Antibody Fv designs against a thioesterase domain-containing protein

The target is a thioesterase domain-containing protein from Alicyclobacillus.

Target sequence: MRFILQPLDQFLGFQYQRLSSARVLILLQLKPIHFNSVGVVHGGIISTMVDVAMSNLVEADENGVQRAVTTDLHTTFVTGATGEMLAAEASIVKQGRRLMYAECEVRNDQDQLVARSVGTFFMKQTE

Starting Fv, with VH and VL each numbered sequentially: VH: EVQLVESGGGLVQPGGSLRLSCAASGFTIDKYVMNWVRQAPGKGLEWVSYIISGTNRKYYADSVKGRFTISRDNAKNSLYLQMNSLRAEDTAVYYCARMPNEYNGEEHGGHWGQGTLVTVSS VL: DIQLTQSPSSLSASVGDRVTITCQASQDILDALNWYQQKPGKAPKLLIYDADKLDTGVPSRFSGSGSGTDFTFTISSLQPEDIATYYCQQNFNKSSWTFGGGTKVEIK

Computed backbone of the complex, before any changes:
Amino acid sequence: MRFILQPLDQFLGFQYQRLSSARVLILLQLKPIHFNSVGVVHGGIISTMVDVAMSNLVEADENGVQRAVTTDLHTTFVTGATGEMLAAEASIVKQGRRLMYAECEVRNDQDQLVARSVGTFFMKQTE
Amino acid sequence: EVQLVESGGGLVQPGGSLRLSCAASGFTIDKYVMNWVRQAPGKGLEWVSYIISGTNRKYYADSVKGRFTISRDNAKNSLYLQMNSLRAEDTAVYYCARMPNEYNGEEHGGHWGQGTLVTVSS
Amino acid sequence: DIQLTQSPSSLSASVGDRVTITCQASQDILDALNWYQQKPGKAPKLLIYDADKLDTGVPSRFSGSGSGTDFTFTISSLQPEDIATYYCQQNFNKSSWTFGGGTKVEIK
């Protein structure tokens, strides 16, 4: 299944895996540019990871263009992110005809929960 | 060439322990979801456990939870299954399996090892 | 747990016949369904993943279709080497992957 192609993800260093048609994993090898002034991963990086992970639960079209758009995204930051790698695992909670409800958990390489997110996505009609 | 080779099966008494190994070649094990699947003699396939790529996240079937531990050693490119408190119903051929994966736009097919037999009997 | 019901449990067909096997899930699993072939005494081999996608090197006579709860596996023209047991498998649920009971395919 095709992933959404966008330059921001490549710039940030995201790596994409599809675990199943209902589960996506985004991996990020942490580098100094990802950290904020207090020494933890910037919340904006984590928010981007969860949006990208959940958006990719819907297969992109043949040109890498997304077929669903984010309508609501709520992220709870559980602890400051540290370590060598972050992984965002997104899962479909409910798939309707026009709306997809998804969830995502972000963990570091030591399996510590960093953030939890839920999102709602509007499905563009396919034909 | 992708290969998965299981080893460590054998005969063990109920309550005993075994450690299964799966040596991978032709690909990097930590980039894939890696699985153990078993098949009791004359029966169908039963999922046992998997480990998520890139992290230490692990999942287990209810029938083995608390008794079995999946792990990987990236330096040896190998997958393991530690089996404790073995029961007669754990008797099966155990397969190491790689799931199909799309990694950064490249598609990678699934692959299964040959299996290793575990017999739990008095 | 998500139960997968395969039908039929066995079948016999002639070389060249179209063979159809069904798999029904106890709940909506979207496209998270795979099909495996297992020849006697051999390890399973993945044929179809995500309901309709052929794995690398799989002959085009094999195909899959369906979504949600109803899935179909088809061999368009049965060959002698297709004698095997076929299993469906879901990986929708992160901690409860399940297989169907299998369908044994034989040549008349």
């Amino acid at each position: 299944m095709r992933f959404i192609l966008q330059p921001l993800d490549q710039f940030l260093g995201f790596q994409y895996q599809r675990l199943s048609s209902a589960r996506v994993l985004i991996l990020l090898q942490l580098k100094p540019i990802h950290f904020n002034s207090v020494g933890v991963v910037h919340g904006g990086i984590i928010s981007t990871m969860v949006d990208v992970a959940m958006s990719n639960l819907v297969e992109a079209d043949e040109n890498g263009v997304q077929r669903a758009v984010t309508t609501d995204l709520h992220t709870t930051f559980v602890t400051g992110a540290t370590g060598e790698m972050l992984a965002a695992e997104a899962s479909i909670v409910k798939q309707g005809r026009r709306l997809m409800y998804a969830e995502c958990e972000v963990r570091n390489d030591q399996d510590q929960l960093v953030a939890r997110s839920v999102g709602t996505f509007f499905m563009k009609q396919t034909e | 060439e992708v290969q998965l080779v299981e080893s460590g099966g054998g005969l063990v008494q109920p309550g005993g322990s075994l450690r299964l190994s799966c040596a991978a070649s032709g690909f990097t094990i930590d980039k894939y979801v890696m699985n153990w699947v078993r098949q009791a003699p004359g029966k169908g396939l039963e999922w046992v456990s998997y480990i998520i790529s890139g992290t230490n996240r692990k999942y287990y079937a209810d029938s083995v939870k608390g008794r079995f531990t999946i792990s990987r050693d990236n330096a040896k490119n190998s997958l393991y299954l530690q089996m404790n408190s073995l029961r007669a119903e754990d008797t099966a051929v155990y397969y190491c399996a790689r799931m199909p994966n799309e990694y950064n736009g490249e598609e990678h097919g699934g692959h299964w090892g040959q299996g290793t037999l575990v017999t739990v009997s008095s | 747990d998500i139960q997968l019901t395969q039908s039929p449990s066995s079948l016999s067909a002639s070389v060249g016949d179209r063979v159809t096997i069904t798999c029904q899930a106890s709940q909506d699993i979207l496209d998270a369904l795979n099909w495996y072939q297992q020849k006697p005494g051999k390890a399973p081999k993945l044929l179809i993943y995500d309901a309709d996608k052929l794995d690398t090197g799989v002959p085009s006579r094999f195909s899959g279709s369906g979504s949600g709860t109803d899935f179909t596996f088809t061999i368009s023209s049965l060959q002698p080497e297709d004698i095997a047991t076929y299993y469906c498998q879901q990986n929708f649920n992160k901690s409860s992957w399940t297989f169907g009971g299998g369908t044994k395919v034989e040549i008349k």

Every structure and binding outcome described here is computed, not measured.

1. The first design is VH Arg57→Leu + VH Gly105→Arg. Arg57, in CDR-H2, lies against target Arg107 despite their like charges and forms a salt bridge with target Asp111; Gly105, in CDR-H3, grazes target Phe3. The prediction is far looser binding than for the parent sequence, the best design so far. No reliable pose emerges, so neither the lost charge at 57 nor the added bulk at 105 can be singled out.

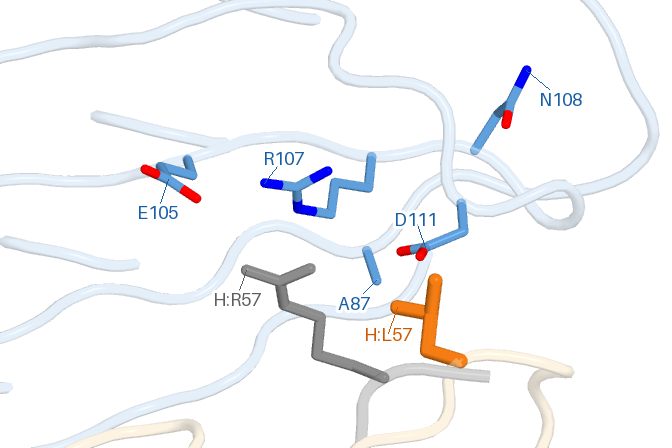
VH Arg57→Leu near target Arg107 and Asp111, with the old side chain in gray, the new one in orange and target residues in blue. The close-ups each come from a single predicted structure, whose polar contacts are dashed; the text follows the consensus of the predictions, so the two can differ.

2. VH Thr55→Ala + VH Arg57→Lys alters the light touch of Thr55 on target Leu27 and Ala87, and the same salt-bridging arginine. With both in place, binding is expected to stay level with the parent sequence. Ala55 still brushes Ala87, and Lys57 rests against target Arg107 and Asp111 without the salt bridge. A long, positive side chain may be enough here.

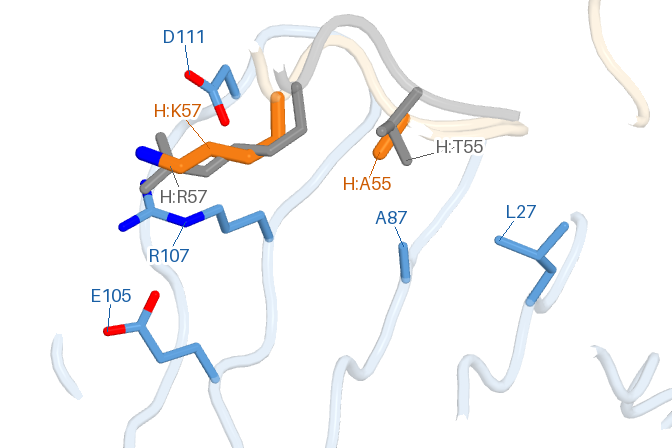
VH Thr55→Ala + VH Arg57→Lys with target Leu27, Ala87, Arg107 and Asp111.

3. Here VL Phe92→Tyr is examined, at a CDR-L3 ring that rests on target Ala22. Predicted binding is essentially unaffected. Tyrosine makes the same contact, and its hydroxyl appears to find no partner.

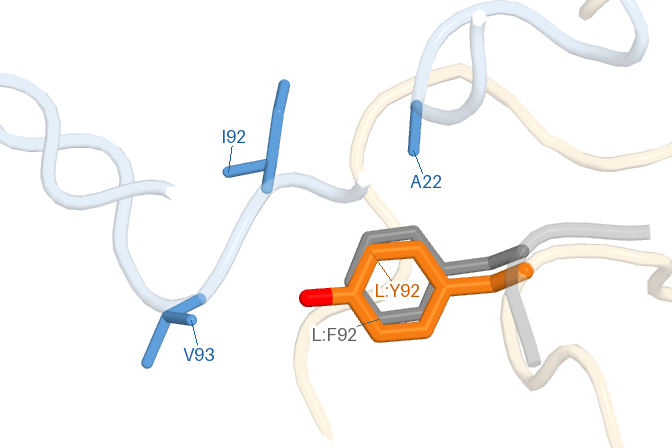
VL Phe92→Tyr with target Ala22, Ile92 and Val93.

4. VL Leu30→Trp + VL Lys94→Trp replaces a CDR-L1 leucine lying against target Ile92 and Gln95 and a CDR-L3 lysine alongside target Arg23. Where these mutations are made, computed affinity falls steeply. The complex cannot be modelled with confidence; one or both indole rings may be too large for the space.

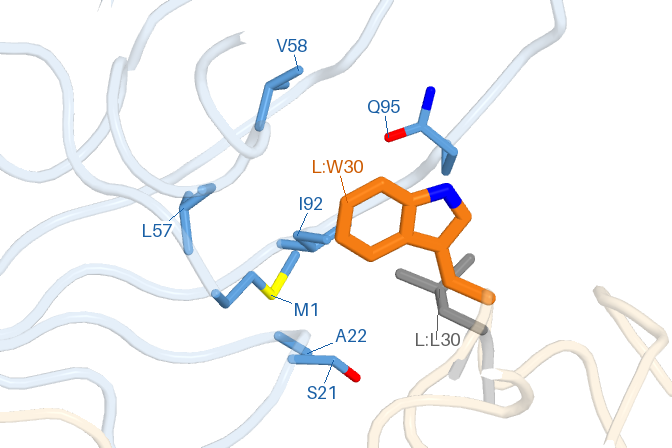
VL Leu30→Trp with target Ser21, Ala22, Ile92 and Gln95.

5. In VH Asn101→Gln + VL Asp31→Lys, the CDR-H3 asparagine only just reaches target Gln17 and Arg18, and the CDR-L1 aspartate skims target Ser21. The pair appears to improve predicted binding and becomes the parent sequence. Gln101 hydrogen-bonds to Gln17, plausibly thanks to its extra methylene, and the backbone of Lys31 bonds to Ser21. VH Thr55 also settles against target Arg107, while VH Ile52 draws back from target Leu25. The credit cannot be divided between the mutations.

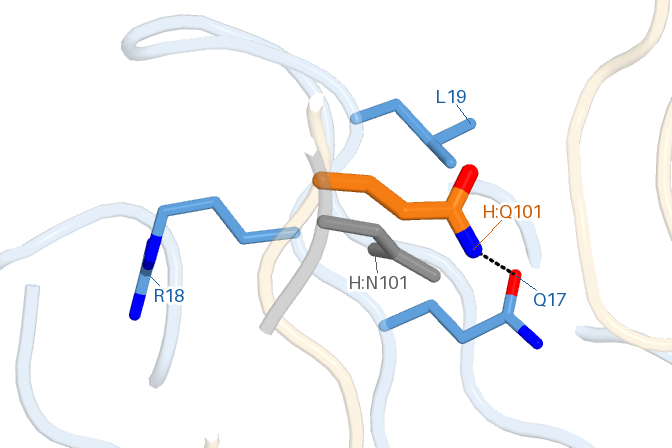
VH Asn101→Gln with target Gln17, Arg18 and Leu19.

6. The next design is VH Gly54→Thr + VH Tyr103→Glu + VH Gly105→Leu. Gly54 sits loosely by target Leu27, Met85 and Asp109, Tyr103 covers target Gln17, and Gly105 grazes target Phe3. Modelled binding is on par with the parent sequence. Thr54 meets Leu27 and hydrogen-bonds to Gln17, Glu103 touches Phe3 and Gln17 and bonds to the target Arg18 backbone, and Leu105 finds no lasting contact. VH Lys31 and Ser53 lose their bonds to Gln17, so gains and losses may cancel.

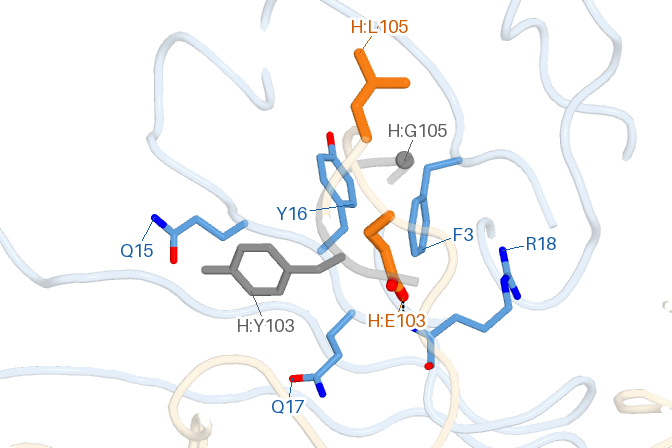
VH Tyr103→Glu + VH Gly105→Leu with target Phe3, Gln17 and Arg18.

7. VH Arg57→Tyr + VH Asn104→Leu + VL Asn91→Trp changes the partner of target Asp111, an asparagine bonded to target Gln15 and the Tyr16 backbone, and another just touching target Leu19, Ser20 and Arg23. Binding is expected to decrease sharply. Tyr57 bonds to the backbone of target Ala87 and Arg107, and Trp91 lies on Leu19 and Ser20, but the Asp111 salt bridge is gone and Leu104 disengages. VH Glu102 also loses its backbone bond to target Arg18. Detaching CDR-H3 from this strand is a plausible cause, though not an isolated one.

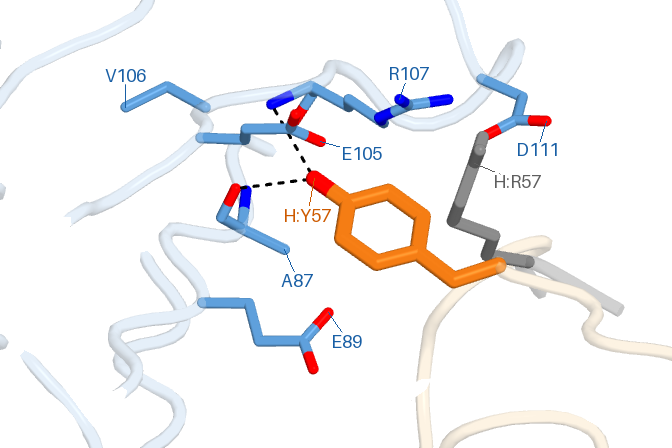
VH Arg57→Tyr with target Ala87, Arg107 and Asp111.

8. Here VH Tyr50→Phe is examined, removing a CDR-H2 hydroxyl that hydrogen-bonds to target Arg23. Predicted binding is diminished. Phe50 scarcely reaches the arginine, although VH Val33 gains contact with target Leu19. The likely cost is keeping a bulky ring beside a charged group without the bond it offered.

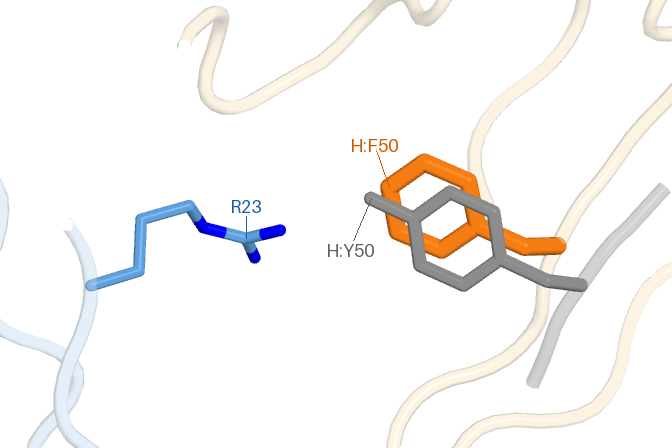
VH Tyr50→Phe with target Arg23.

9. VH Lys31→Gln + VH Glu102→Asp + VL Lys94→Leu involves a backbone bond from Lys31 to target Gln17 and the contact of Lys94 with target Arg23. Glu102 touches target Met1 and Phe3, bonds to the backbones of Met1 and Arg18, and forms a salt bridge with Arg18. Computed affinity slips. Gln31 and Leu94 keep the old contacts, whereas Asp102 loses Met1 and the salt bridge. Its shorter reach is the most visible explanation, although the other mutations may contribute.

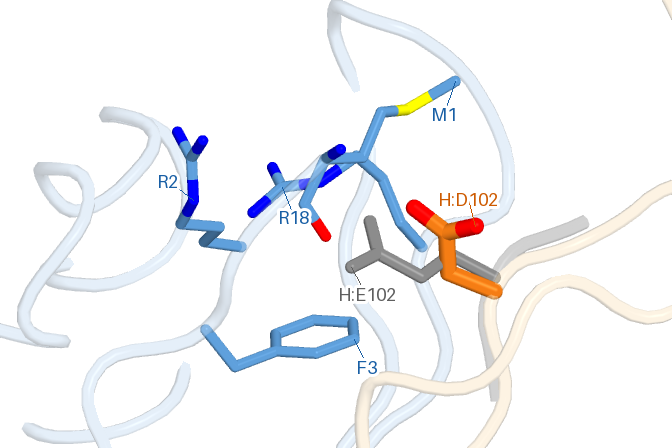
VH Glu102→Asp with target Met1, Phe3 and Arg18.

10. VH Tyr103→Ile replaces the ring lying on target Gln17. It appears to have little effect on predicted binding. Isoleucine covers the same residue, which suggests that aromaticity is unnecessary. Neighbouring VH Asn104 lets go of target Gln15 at no evident cost.

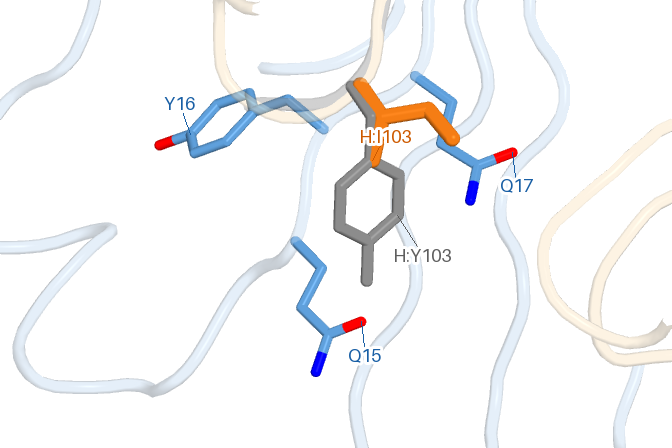
VH Tyr103→Ile with target Gln15, Tyr16 and Gln17.

11. VH Lys31→Arg + VH Tyr50→Leu + VH Tyr103→His changes two neighbours of target Gln17 and the tyrosine bonded to target Arg23. Binding is computed to be on par with the parent sequence. Arg31 keeps the backbone bond, His103 adds a hydrogen bond to Gln17, and VH Val33 and Gln101 close on target Leu19. Leu50 makes no persistent contact, so the Tyr50 bond is evidently dispensable in some settings, perhaps because these gains offset it.

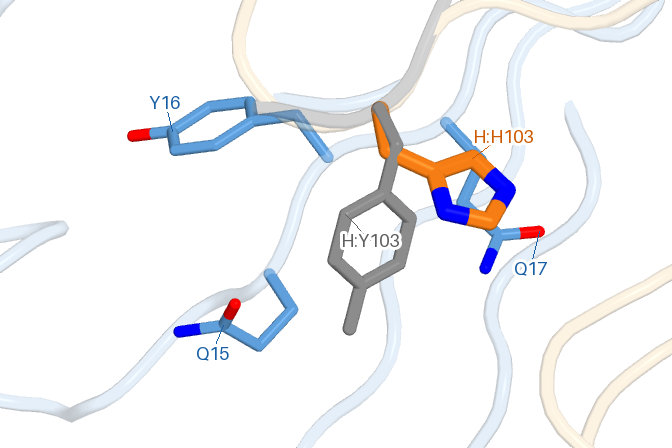
VH Tyr103→His with target Gln15, Tyr16 and Gln17.

12. VL Trp97→Tyr exchanges a CDR-L3 indole that only grazes target Arg23. With this mutation, binding is expected to increase, and the design becomes the parent sequence. Tyr97 hydrogen-bonds to Arg23, probably because its hydroxyl offers the guanidinium group an acceptor that tryptophan lacks. The gain comes even though VH Thr55 leaves target Arg107 and VH Asn104 leaves target Gln15.

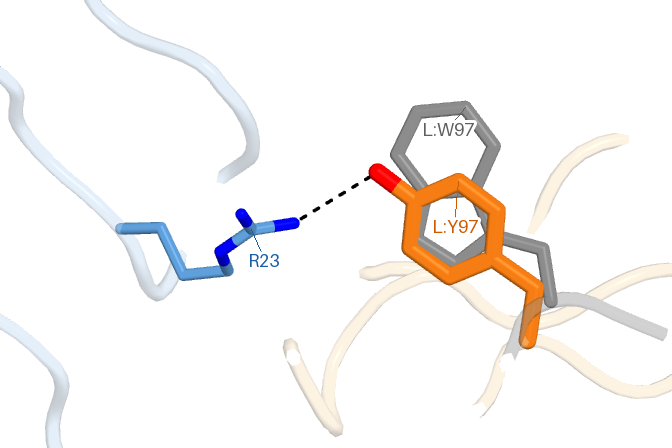
VL Trp97→Tyr with target Arg23.

13. Here VH Asp30→Ser + VH Ile52→Ser + VH Ser53→Pro is examined. Asp30 has no stable contact, Ile52 lightly touches target Arg23, Leu25 and Glu89, and Ser53 hydrogen-bonds to target Gln17. Predicted binding is weakened. Neither new serine engages the target, Pro53 trades the hydrogen bond for contact with Leu25, and VH Tyr59 loses its bond to Glu89. These polar losses in CDR-H2 probably outweigh new bonds from VL Asn91 to target Leu19 and Arg23.

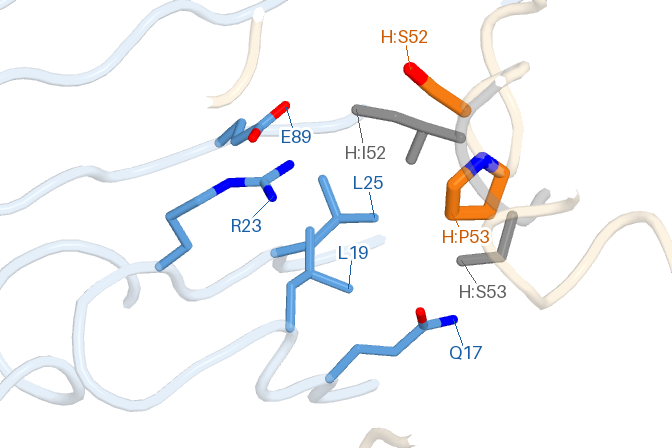
VH Ile52→Ser + VH Ser53→Pro with target Gln17, Leu25 and Glu89.

14. VH Arg57→Lys + VH Tyr59→Phe + VL Asp50→Glu affects the salt bridge to target Asp111, the hydrogen bond to target Glu89, and a faint CDR-L2 contact with target Ser20 and Ser21. Where these mutations are made, modelled affinity declines. Glu50 gains hydrogen bonds to Ser21, but Lys57 forms no salt bridge and Phe59 falls out of contact. Since Lys57 is tolerated in design 2, suspicion falls on leaving Glu89 without its donor.

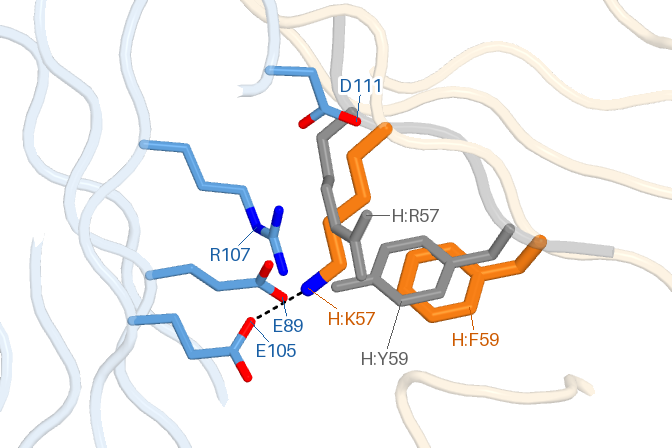
VH Arg57→Lys + VH Tyr59→Phe with target Glu89, Arg107 and Asp111.

15. VH Ser53→Leu + VH Tyr59→Phe removes the hydroxyls bonded to target Gln17 and Glu89, respectively. The pair appears to impair predicted binding. Leu53 nestles against target Gln17, Leu25 and Leu27, while Phe59 again sits idle. Added nonpolar contact seems not to repay the lost hydrogen bonds, though the cost of each remains unknown.

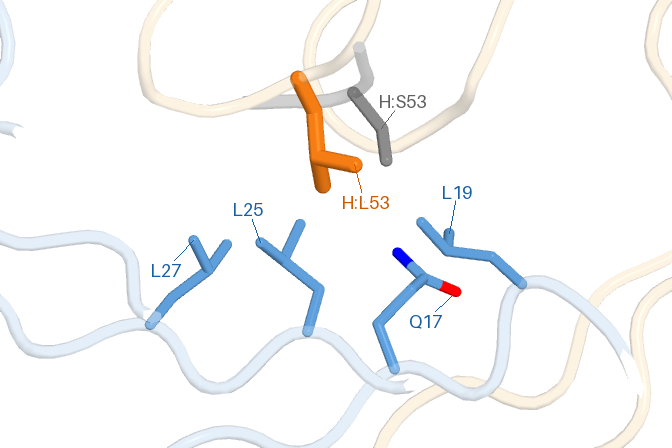
VH Ser53→Leu with target Gln17, Leu25 and Leu27.

16. In VH Asn56→Met + VH Tyr103→Phe, the asparagine skims target Asp109 and Asp111, while the tyrosine covers target Gln17 and, in this parent sequence, bonds to target Gln15. Predicted binding is about equal to that of the parent sequence. Met56 remains peripheral, and Phe103 keeps only the Gln17 contact, suggesting that the bond to Gln15 contributes little.

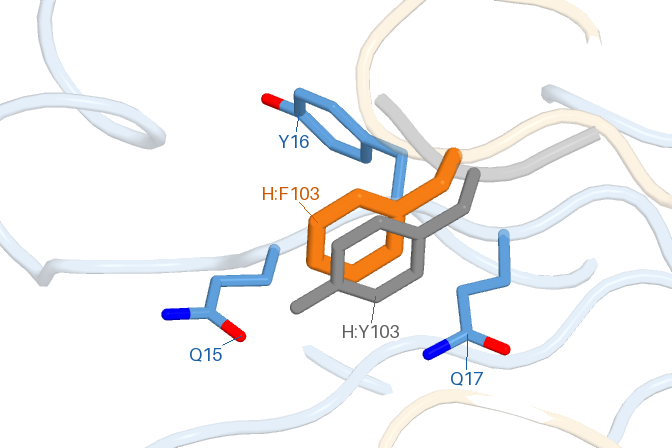
VH Tyr103→Phe with target Gln15, Tyr16 and Gln17.

17. VH Tyr32→Phe + VH Ile52→Arg + VH Tyr103→Ile combines a CDR-H1 residue without steady contact, the isoleucine loosely facing target Arg23, Leu25 and Glu89, and the tyrosine at target Gln15 and Gln17. Binding is expected to increase, and the mutations are kept. Arg52 stretches across target Leu19 and Leu25 to form a salt bridge with Glu89, which loses its bond to VH Tyr59. VH Thr55 now meets target Met85 and Asp109. Phe32 stays out of contact, and Ile103, neutral alone in design 10, still covers Gln17. Arg52 is therefore the likeliest source of the gain, although it is never tested alone.

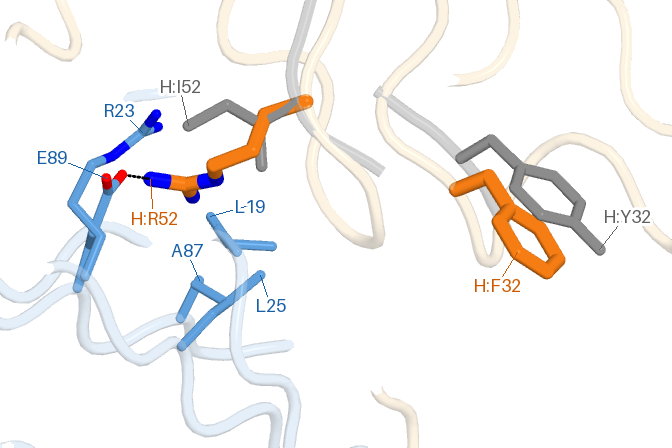
VH Tyr32→Phe + VH Ile52→Arg with target Leu19, Leu25 and Glu89.

Design 17 is the best overall and is predicted to bind far better than the starting Fv, with a confidently modelled interface. It carries VH Phe32, Arg52, Gln101 and Ile103, together with VL Lys31 and Tyr97.

Final sequence: VH: EVQLVESGGGLVQPGGSLRLSCAASGFTIDKFVMNWVRQAPGKGLEWVSYIRSGTNRKYYADSVKGRFTISRDNAKNSLYLQMNSLRAEDTAVYYCARMPQEINGEEHGGHWGQGTLVTVSS VL: DIQLTQSPSSLSASVGDRVTITCQASQDILKALNWYQQKPGKAPKLLIYDADKLDTGVPSRFSGSGSGTDFTFTISSLQPEDIATYYCQQNFNKSSYTFGGGTKVEIK

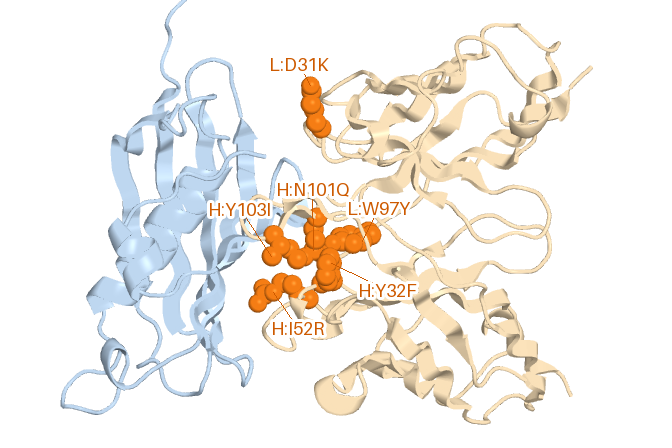
The final complex, with the target in pale blue, the binder in pale orange and side chains that differ from the start as orange spheres.

For this target, the predictions favor polar side chains long enough to reach their partners on its strands. Along target Tyr16 to Arg18, they favor VH Asn104 for backbone bonding, VH Glu102 for the Arg18 salt bridge, and hydrogen bonds to Gln17 from VH Ser53 and Gln101. Target Arg23 is best served by hydroxyl acceptors, from VL Tyr97 and, less strictly, VH Tyr50. Target Glu89 appears to need a donor, either VH Tyr59 or VH Arg52, whose aliphatic stem also covers Leu19 and Leu25. A long cation at VH 57 suits target Asp111, while VH 103 accepts varied side chains and VL 92 takes either phenylalanine or tyrosine.

The predictions argue against shortening VH Glu102, introducing tryptophan at VL 30 and 94 together, and trading polar partners for hydrophobic bulk without compensation. Most of these warnings come from combined mutations, so they are firmer as a pattern than for any single position.